The surface our binder covers is a largely hydrophobic patch, formed by short helices and their connecting loops, with charged side chains at its rim. It belongs to an aryl carrier-like protein from Nocardia, and the minibinder lays a beta sheet and its loops across it. Every structure here is predicted, and every change in binding comes from a computational assessment of those structures, with nothing measured.

Here is the target: MTLSFAEVRAAVAAELYLEPEQLDPAADLFAAGLDSVRALALVERWRAAGARIGFMDLIEGPTLGEWWERLRVDG

And here is the starting binder, our first template: PYRIVLPRATNVRAFDLGNREVFAVELDGRTTLVLARFEGDEITPEFLDEDGTLLPEYERDPRYEVRFEPQ

The two are predicted to dock like this:
């Protein structure tokens, strides 16, 4: 996978109008203001980059830390 | 919050995505996501597979008629 944690964090932070450093990896991203439209757009973008991730994965574990775990190579 | 009324669904799980509710259900042996979309006084379902791909044929199928009831 060509995506790094820093890139994933920056992409999520941008959707929330936050600096990457402000994004707590343990915080619920939907409670922080991420909506389903933006989350779906991230899934589509990451799948186009070759990630094995689906929208169900994001809603089951709604934190950056959990999303990164699922985005890592087959891990 | 809302609950989903979809008679053919099993294993219903509800997720709160801030301003939108998403329901994961088993529908004819497949995991299906049902999103509640608010349009004025009406709530319209959107059906997605678990990857997030739209399943628009489900919206027109009378076997999958959906209602959302406030709790």
């Amino acid at each position: 996978m060509t995506l790094s944690f820093a890139e994933v964090r920056a992409a999520v932070a941008a959707e929330l109008y936050l600096e990457p450093e402000q994004l707590d990896p343990a915080a619920d991203l939907f409670a922080a203001g991420l909506d389903s439209v933006r989350a779906l757009a991230l899934v589509e973008r990451w799948r186009a980059a070759g990630a094995r991730i689906g929208f169900m994965d994001l809603i089951e574990g709604p934190t950056l830390g959990e999303w990164w775990e699922r985005l890592r190579v087959d891990g | 919050p809302y609950r989903i009324v979809l008679p053919r669904a099993t294993n219903v799980r509800a997720f709160d995505l801030g301003n939108r509710e998403v329901f994961a259900v088993e529908l004819d042996g497949r995991t299906t996501l049902v999103l509640a979309r608010f349009e004025g006084d009406e709530i319209t379902p959107e059906f997605l597979d678990e990857d997030g791909t739209l399943l628009p044929e489900y919206e027109r199928d009378p076997r999958y008629e959906v209602r959302f009831e406030p709790q």

Mutations are always in the binder, and the residues they touch are the target's. Each mutant is compared with the template, the best design so far.

We begin with leucine 17 to phenylalanine and leucine 35 to isoleucine. Leu17, in a loop, rests against Phe30, Ser36, Phe55 and Ile59, while Leu35, on a strand, grazes Ser36 and Phe55. The pair is predicted to be very damaging. No reliable binding pose emerges, perhaps because a ring is too bulky at 17.

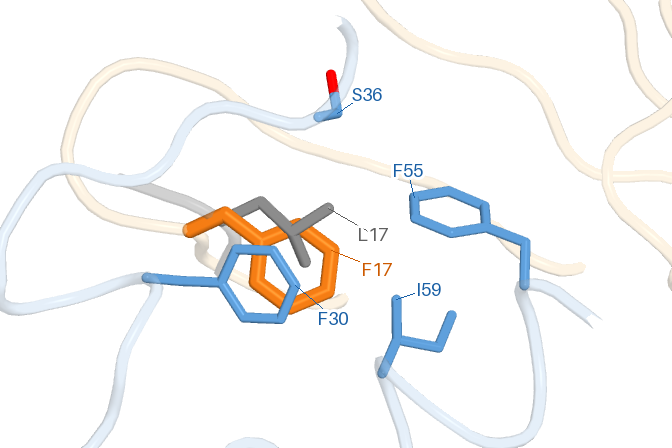
Leucine 17 to phenylalanine beside Phe30, Ser36, Phe55 and Ile59, with the old side chain gray, the new one orange and the target blue. In every panel, a dashed line is a polar contact in that particular model; the text follows the consensus of the predictions, so the two can differ.

Now take leucine 33 to phenylalanine and arginine 60 to aspartate. Leu33 reaches from the sheet to Phe55, Met56 and Ile59; the binder's helical Arg60 makes no lasting contact. Binding is predicted to weaken sharply. The complex becomes uncertain, possibly through crowding at 33, though the charge reversal could also matter.

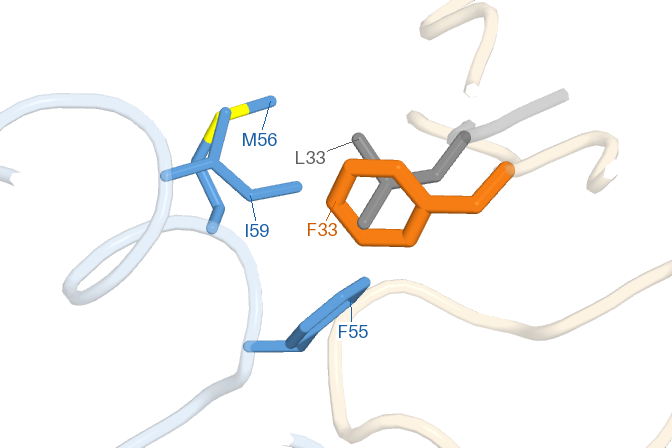
Leucine 33 to phenylalanine, with Phe55, Met56 and Ile59.

On the second strand, we change arginine 13 to aspartate and phenylalanine 15 to tyrosine. Arg13 forms a salt bridge with Glu60, and Phe15 lies on Met56, Ile59 and Glu60. This is predicted to be damaging. Neither new residue holds Glu60, and the binder's Leu33 loses Ile59. Facing an acid with another acid is a likely cost.

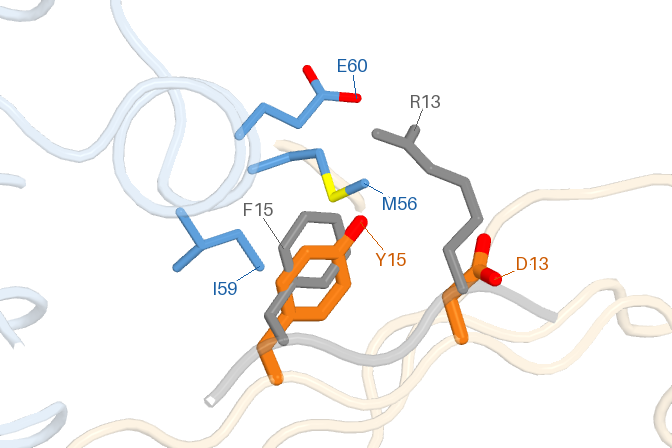
Arginine 13 to aspartate and phenylalanine 15 to tyrosine, with Met56, Ile59 and Glu60.

Next come leucine 33 to alanine and leucine 48 to phenylalanine. Leu33 covers Phe55, Met56 and Ile59, and Leu48, on the neighboring strand, meets Leu40 and Phe55. The mutant is predicted to weaken binding. Ala33 keeps only Phe55, Phe48 keeps only Leu40, and the binder's Phe15 slips off Met56, suggesting a looser hydrophobic core.

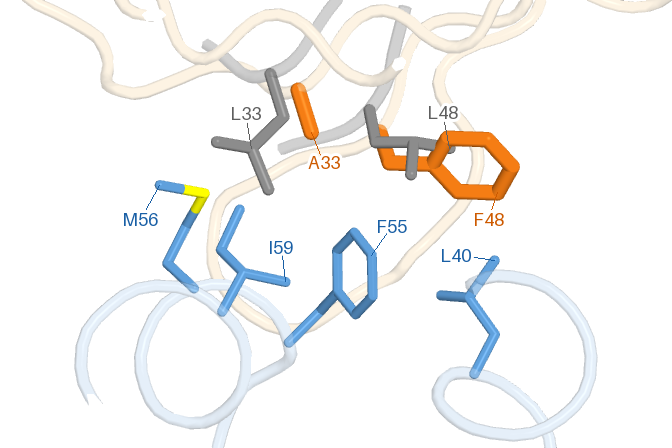
Leucine 33 to alanine and leucine 48 to phenylalanine, with Leu40, Phe55, Met56 and Ile59.

Consider asparagine 19 to alanine and valine 22 to alanine. Asn19 sits in a loop without steady contact, and Val22, on a strand, just brushes Ile59. The combination is predicted to be advantageous, and it becomes the template. The alanines add no contacts, and the binder's Arg20 loses its hydrogen bond to Ser36, so the interface offers no evident explanation.

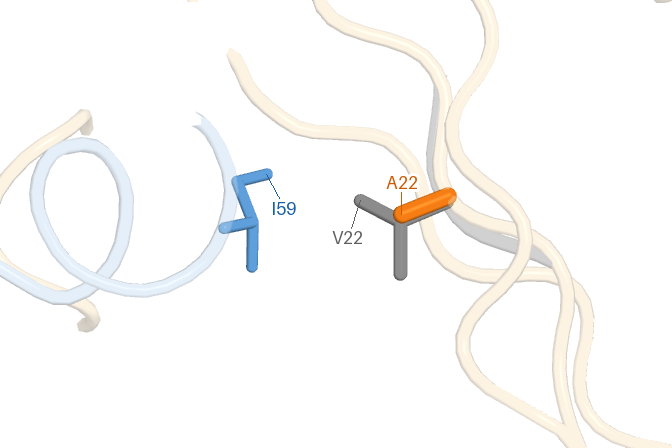
Valine 22 to alanine, beside Ile59.

On this template we try arginine 13 to alanine and leucine 35 to glutamate. Arg13 pairs with Glu60, and Leu35 now leans on Phe55. A severe loss of binding is predicted. No convincing pose remains, plausibly because we remove a salt bridge while putting a charge against an aromatic ring.

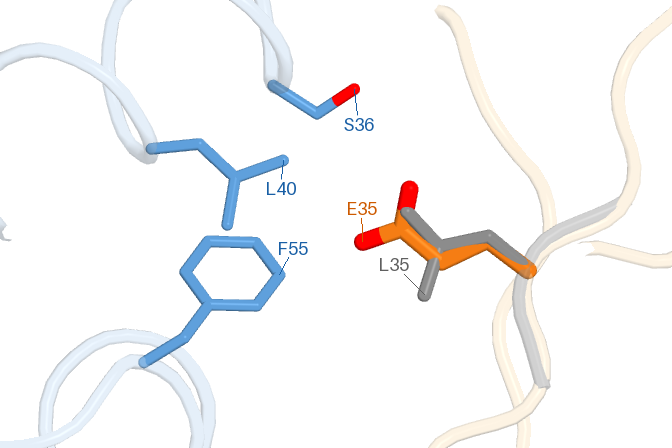
Leucine 35 to glutamate, laid onto the template's pose, with Ser36, Leu40 and Phe55.

We turn to leucine 17 to tyrosine and arginine 20 to lysine. Here Leu17 contacts Phe30 and Ile59, while Arg20 skims Ser36 and Val37. The mutations are predicted to be highly damaging. The binder cannot be placed confidently; since lysine preserves the charge, the larger ring at 17 is the likelier suspect.

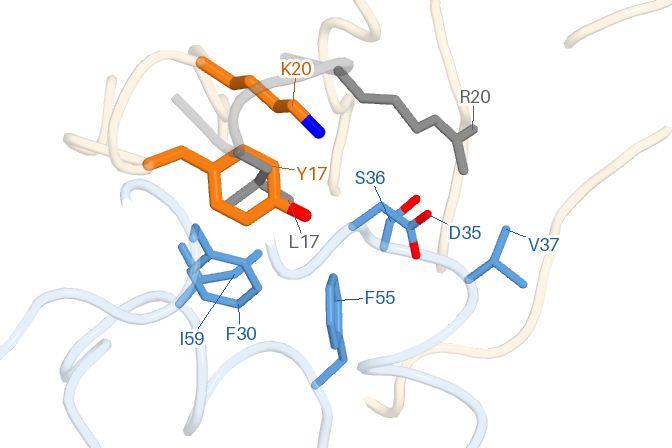
Leucine 17 to tyrosine and arginine 20 to lysine, with Phe30, Ser36, Val37 and Ile59.

What about phenylalanine 15 to methionine and glycine 52 to methionine? Phe15 spans Met56, Ile59 and Glu60, and Gly52, in a loop, lightly touches Leu40 and Phe55. Together they are predicted to weaken binding greatly. The pose is unresolved. Methionine lacks the flat face of a ring, and may not fit where glycine sat.

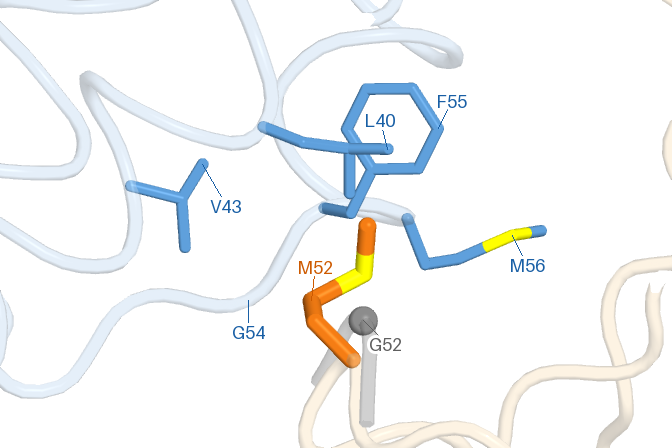
Glycine 52 to methionine, laid onto the template's pose, with Leu40, Val43, Phe55 and Met56.

Then we have leucine 35 to glutamine and leucine 48 to glycine. Both leucines touch Phe55, and Leu48 also meets Leu40. The predicted damage is large. Gln35 finds a hydrogen bond to Ser36, but Gly48 holds nothing, and the polar gain probably cannot repay the lost hydrophobic burial.

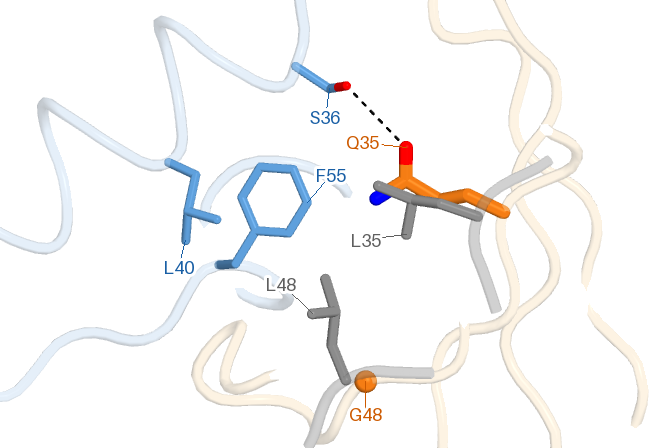
Leucine 35 to glutamine and leucine 48 to glycine, with Ser36, Leu40 and Phe55.

Our next mutant combines proline 45 to phenylalanine, on a strand, with leucine 54 to arginine, in a loop. Neither original residue steadily touches the target. It is predicted to strengthen binding, so we adopt it as the template. The new residues make no steady contact either, but the binder's Arg20 regains Ser36 and its Leu35 eases off Phe55. The benefit may be indirect, perhaps through the shape of the sheet.

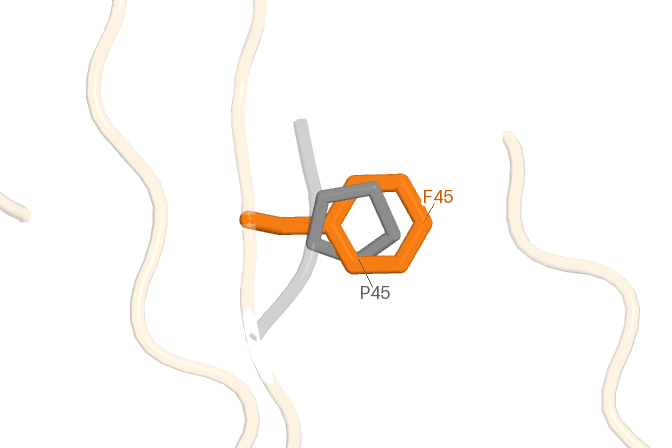
Proline 45 to phenylalanine, with no target residue near enough to be drawn.

Now we pair leucine 17 to tyrosine with leucine 33 to methionine. Leu17 nestles among Phe30, Ser36, Phe55 and Ile59, and Leu33 sits on Met56 and Ile59. Predicted binding falls steeply. There is no dependable pose, again consistent with limited room at 17, although methionine may contribute.

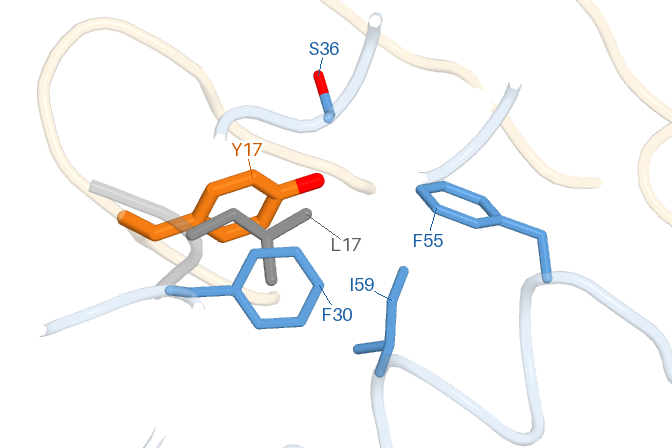
Leucine 17 to tyrosine, with Phe30, Ser36, Phe55 and Ile59.

On the third strand, we make arginine 20 to threonine and alanine 22 to isoleucine. Arg20 hydrogen-bonds to Ser36, and Ala22 hardly reaches Ile59. This mutant is predicted to be strongly damaging. Yet Thr20 keeps the bond and presses on Ser36, while Ile22 meets Phe55 and Ile59. That Phe55 also trades the binder's Leu17 for Leu35. These contacts do not explain the loss.

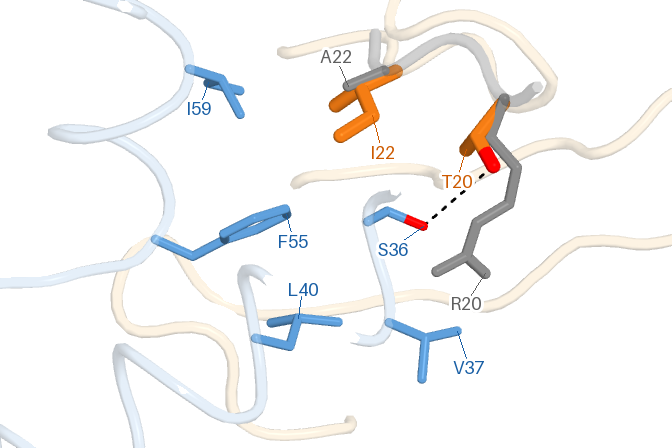
Arginine 20 to threonine and alanine 22 to isoleucine, with Ser36, Val37, Phe55 and Ile59.

Take phenylalanine 15 to leucine with leucine 17 to tyrosine. Phe15 covers Met56, Ile59 and Glu60, and Leu17 contacts Phe30, Ser36, Phe55 and Ile59. Binding is predicted to be much weaker. No trustworthy pose appears, suggesting that the ring and the leucine cannot simply swap places.

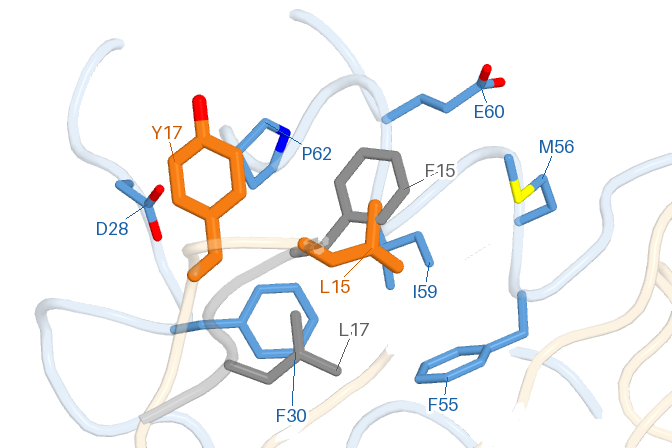
Phenylalanine 15 to leucine and leucine 17 to tyrosine, laid onto the template's pose, with Phe30, Phe55, Met56, Ile59 and Glu60.

Here are leucine 33 to valine and leucine 48 to histidine. Leu33 rests on Met56 and Ile59, and Leu48 on Leu40 and Phe55. The pair is predicted to be tolerated, with about the same binding, and the template stays. Val33 touches Phe55 and Ile59, His48 retains Leu40, and Phe55 again exchanges the binder's Leu17 for Leu35. Modest repacking seems to keep the patch covered.

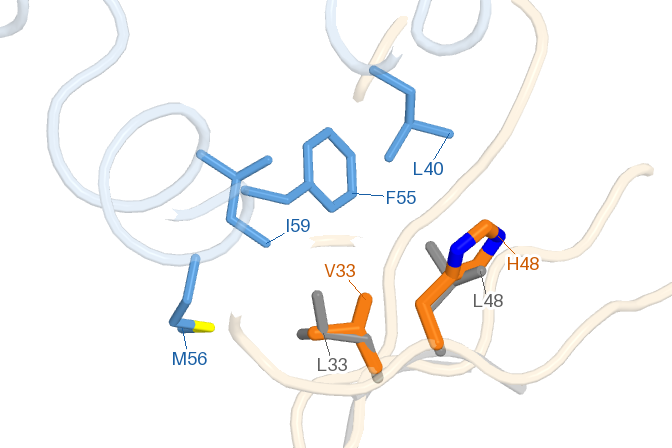
Leucine 33 to valine and leucine 48 to histidine, with Leu40, Phe55, Met56 and Ile59.

We move to arginine 13 to proline and leucine 33 to isoleucine. Arg13 lies against Glu60 in its salt bridge, and Leu33 contacts Met56 and Ile59. The result is predicted to be severely damaging. The binding mode is uncertain. Proline is the likelier cause, since it removes both the charge and a strand's backbone hydrogen-bond donor.

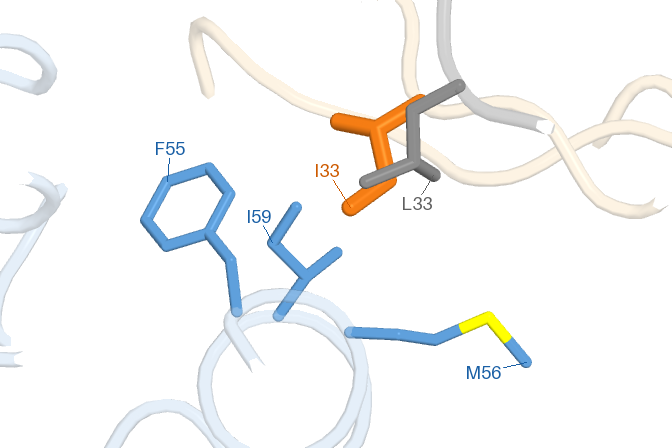
Leucine 33 to isoleucine, with Phe55, Met56 and Ile59.

Another mutant carries phenylalanine 15 to tyrosine and alanine 22 to lysine. Phe15 lies across Met56, Ile59 and Glu60, while Ala22 grazes Ile59. It is predicted to weaken binding drastically. No firm pose is found. Tyr15 allowed one earlier, so a lysine pushed toward the hydrophobic patch may be the greater burden.

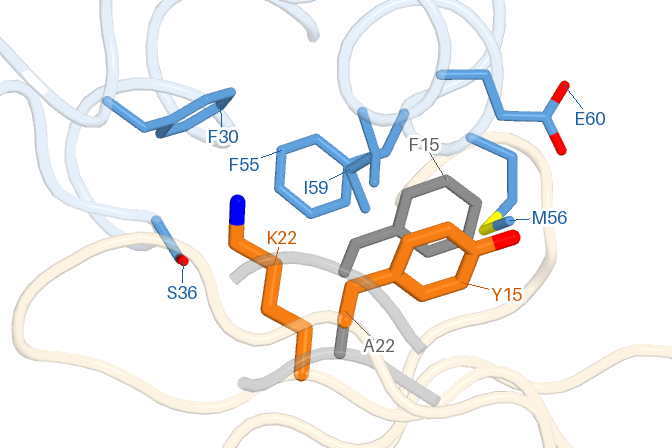
Phenylalanine 15 to tyrosine and alanine 22 to lysine, with Phe55, Met56, Ile59 and Glu60.

Now consider phenylalanine 15 to valine and aspartate 51 to valine. Phe15 covers Met56, Ile59 and Glu60. Asp51, in a loop, rests on Arg47, forms a salt bridge with it, and shares a backbone hydrogen bond with Phe55. Heavy damage is predicted. The complex has no credible pose, presumably because valine replaces neither the ring's breadth nor the acid's charge.

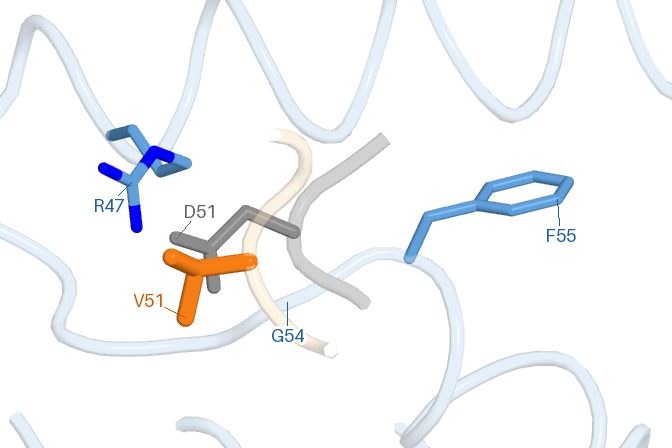
Aspartate 51 to valine, with Arg47, Gly54 and Phe55.

The best design is therefore the template carrying asparagine 19 to alanine, valine 22 to alanine, proline 45 to phenylalanine and leucine 54 to arginine. Its interface is confidently modelled, and it is predicted to bind far better than the start.

Its sequence is: PYRIVLPRATNVRAFDLGAREAFAVELDGRTTLVLARFEGDEITFEFLDEDGTRLPEYERDPRYEVRFEPQ

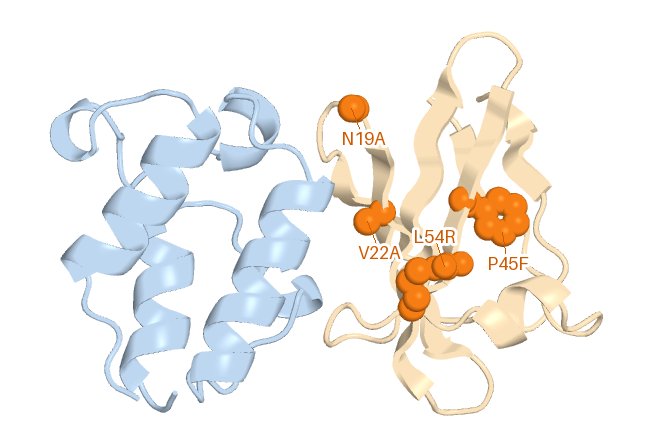
The final complex, with the target pale blue, the binder pale orange and the side chains that differ from the start as orange spheres.

So what does this target want? Mutations came in pairs, so individual preferences remain inferences. The predictions favor closely fitted hydrophobic side chains over the target's Phe30, Leu40, Phe55, Met56 and Ile59. In the binder, that means phenylalanine at 15, leucines at 17, 33 and 48, and small alanines at 22 and 24, although Val33 with His48 is tolerated.

Around that core, they favor the binder's Arg13 against the target's Glu60, its Asp51 against Arg47, and its Arg20 near Ser36. The backbone of binder residues 50 and 51 should keep its hydrogen bonds to the target's Phe55 and Met56.

They disfavor rings at binder positions 17 and 33, bulk at 22 and 52, polar replacements at 35, glycine at 48, and loss of either salt bridge. Both predicted gains come from positions that make little or no contact, with the main interface residues left in place.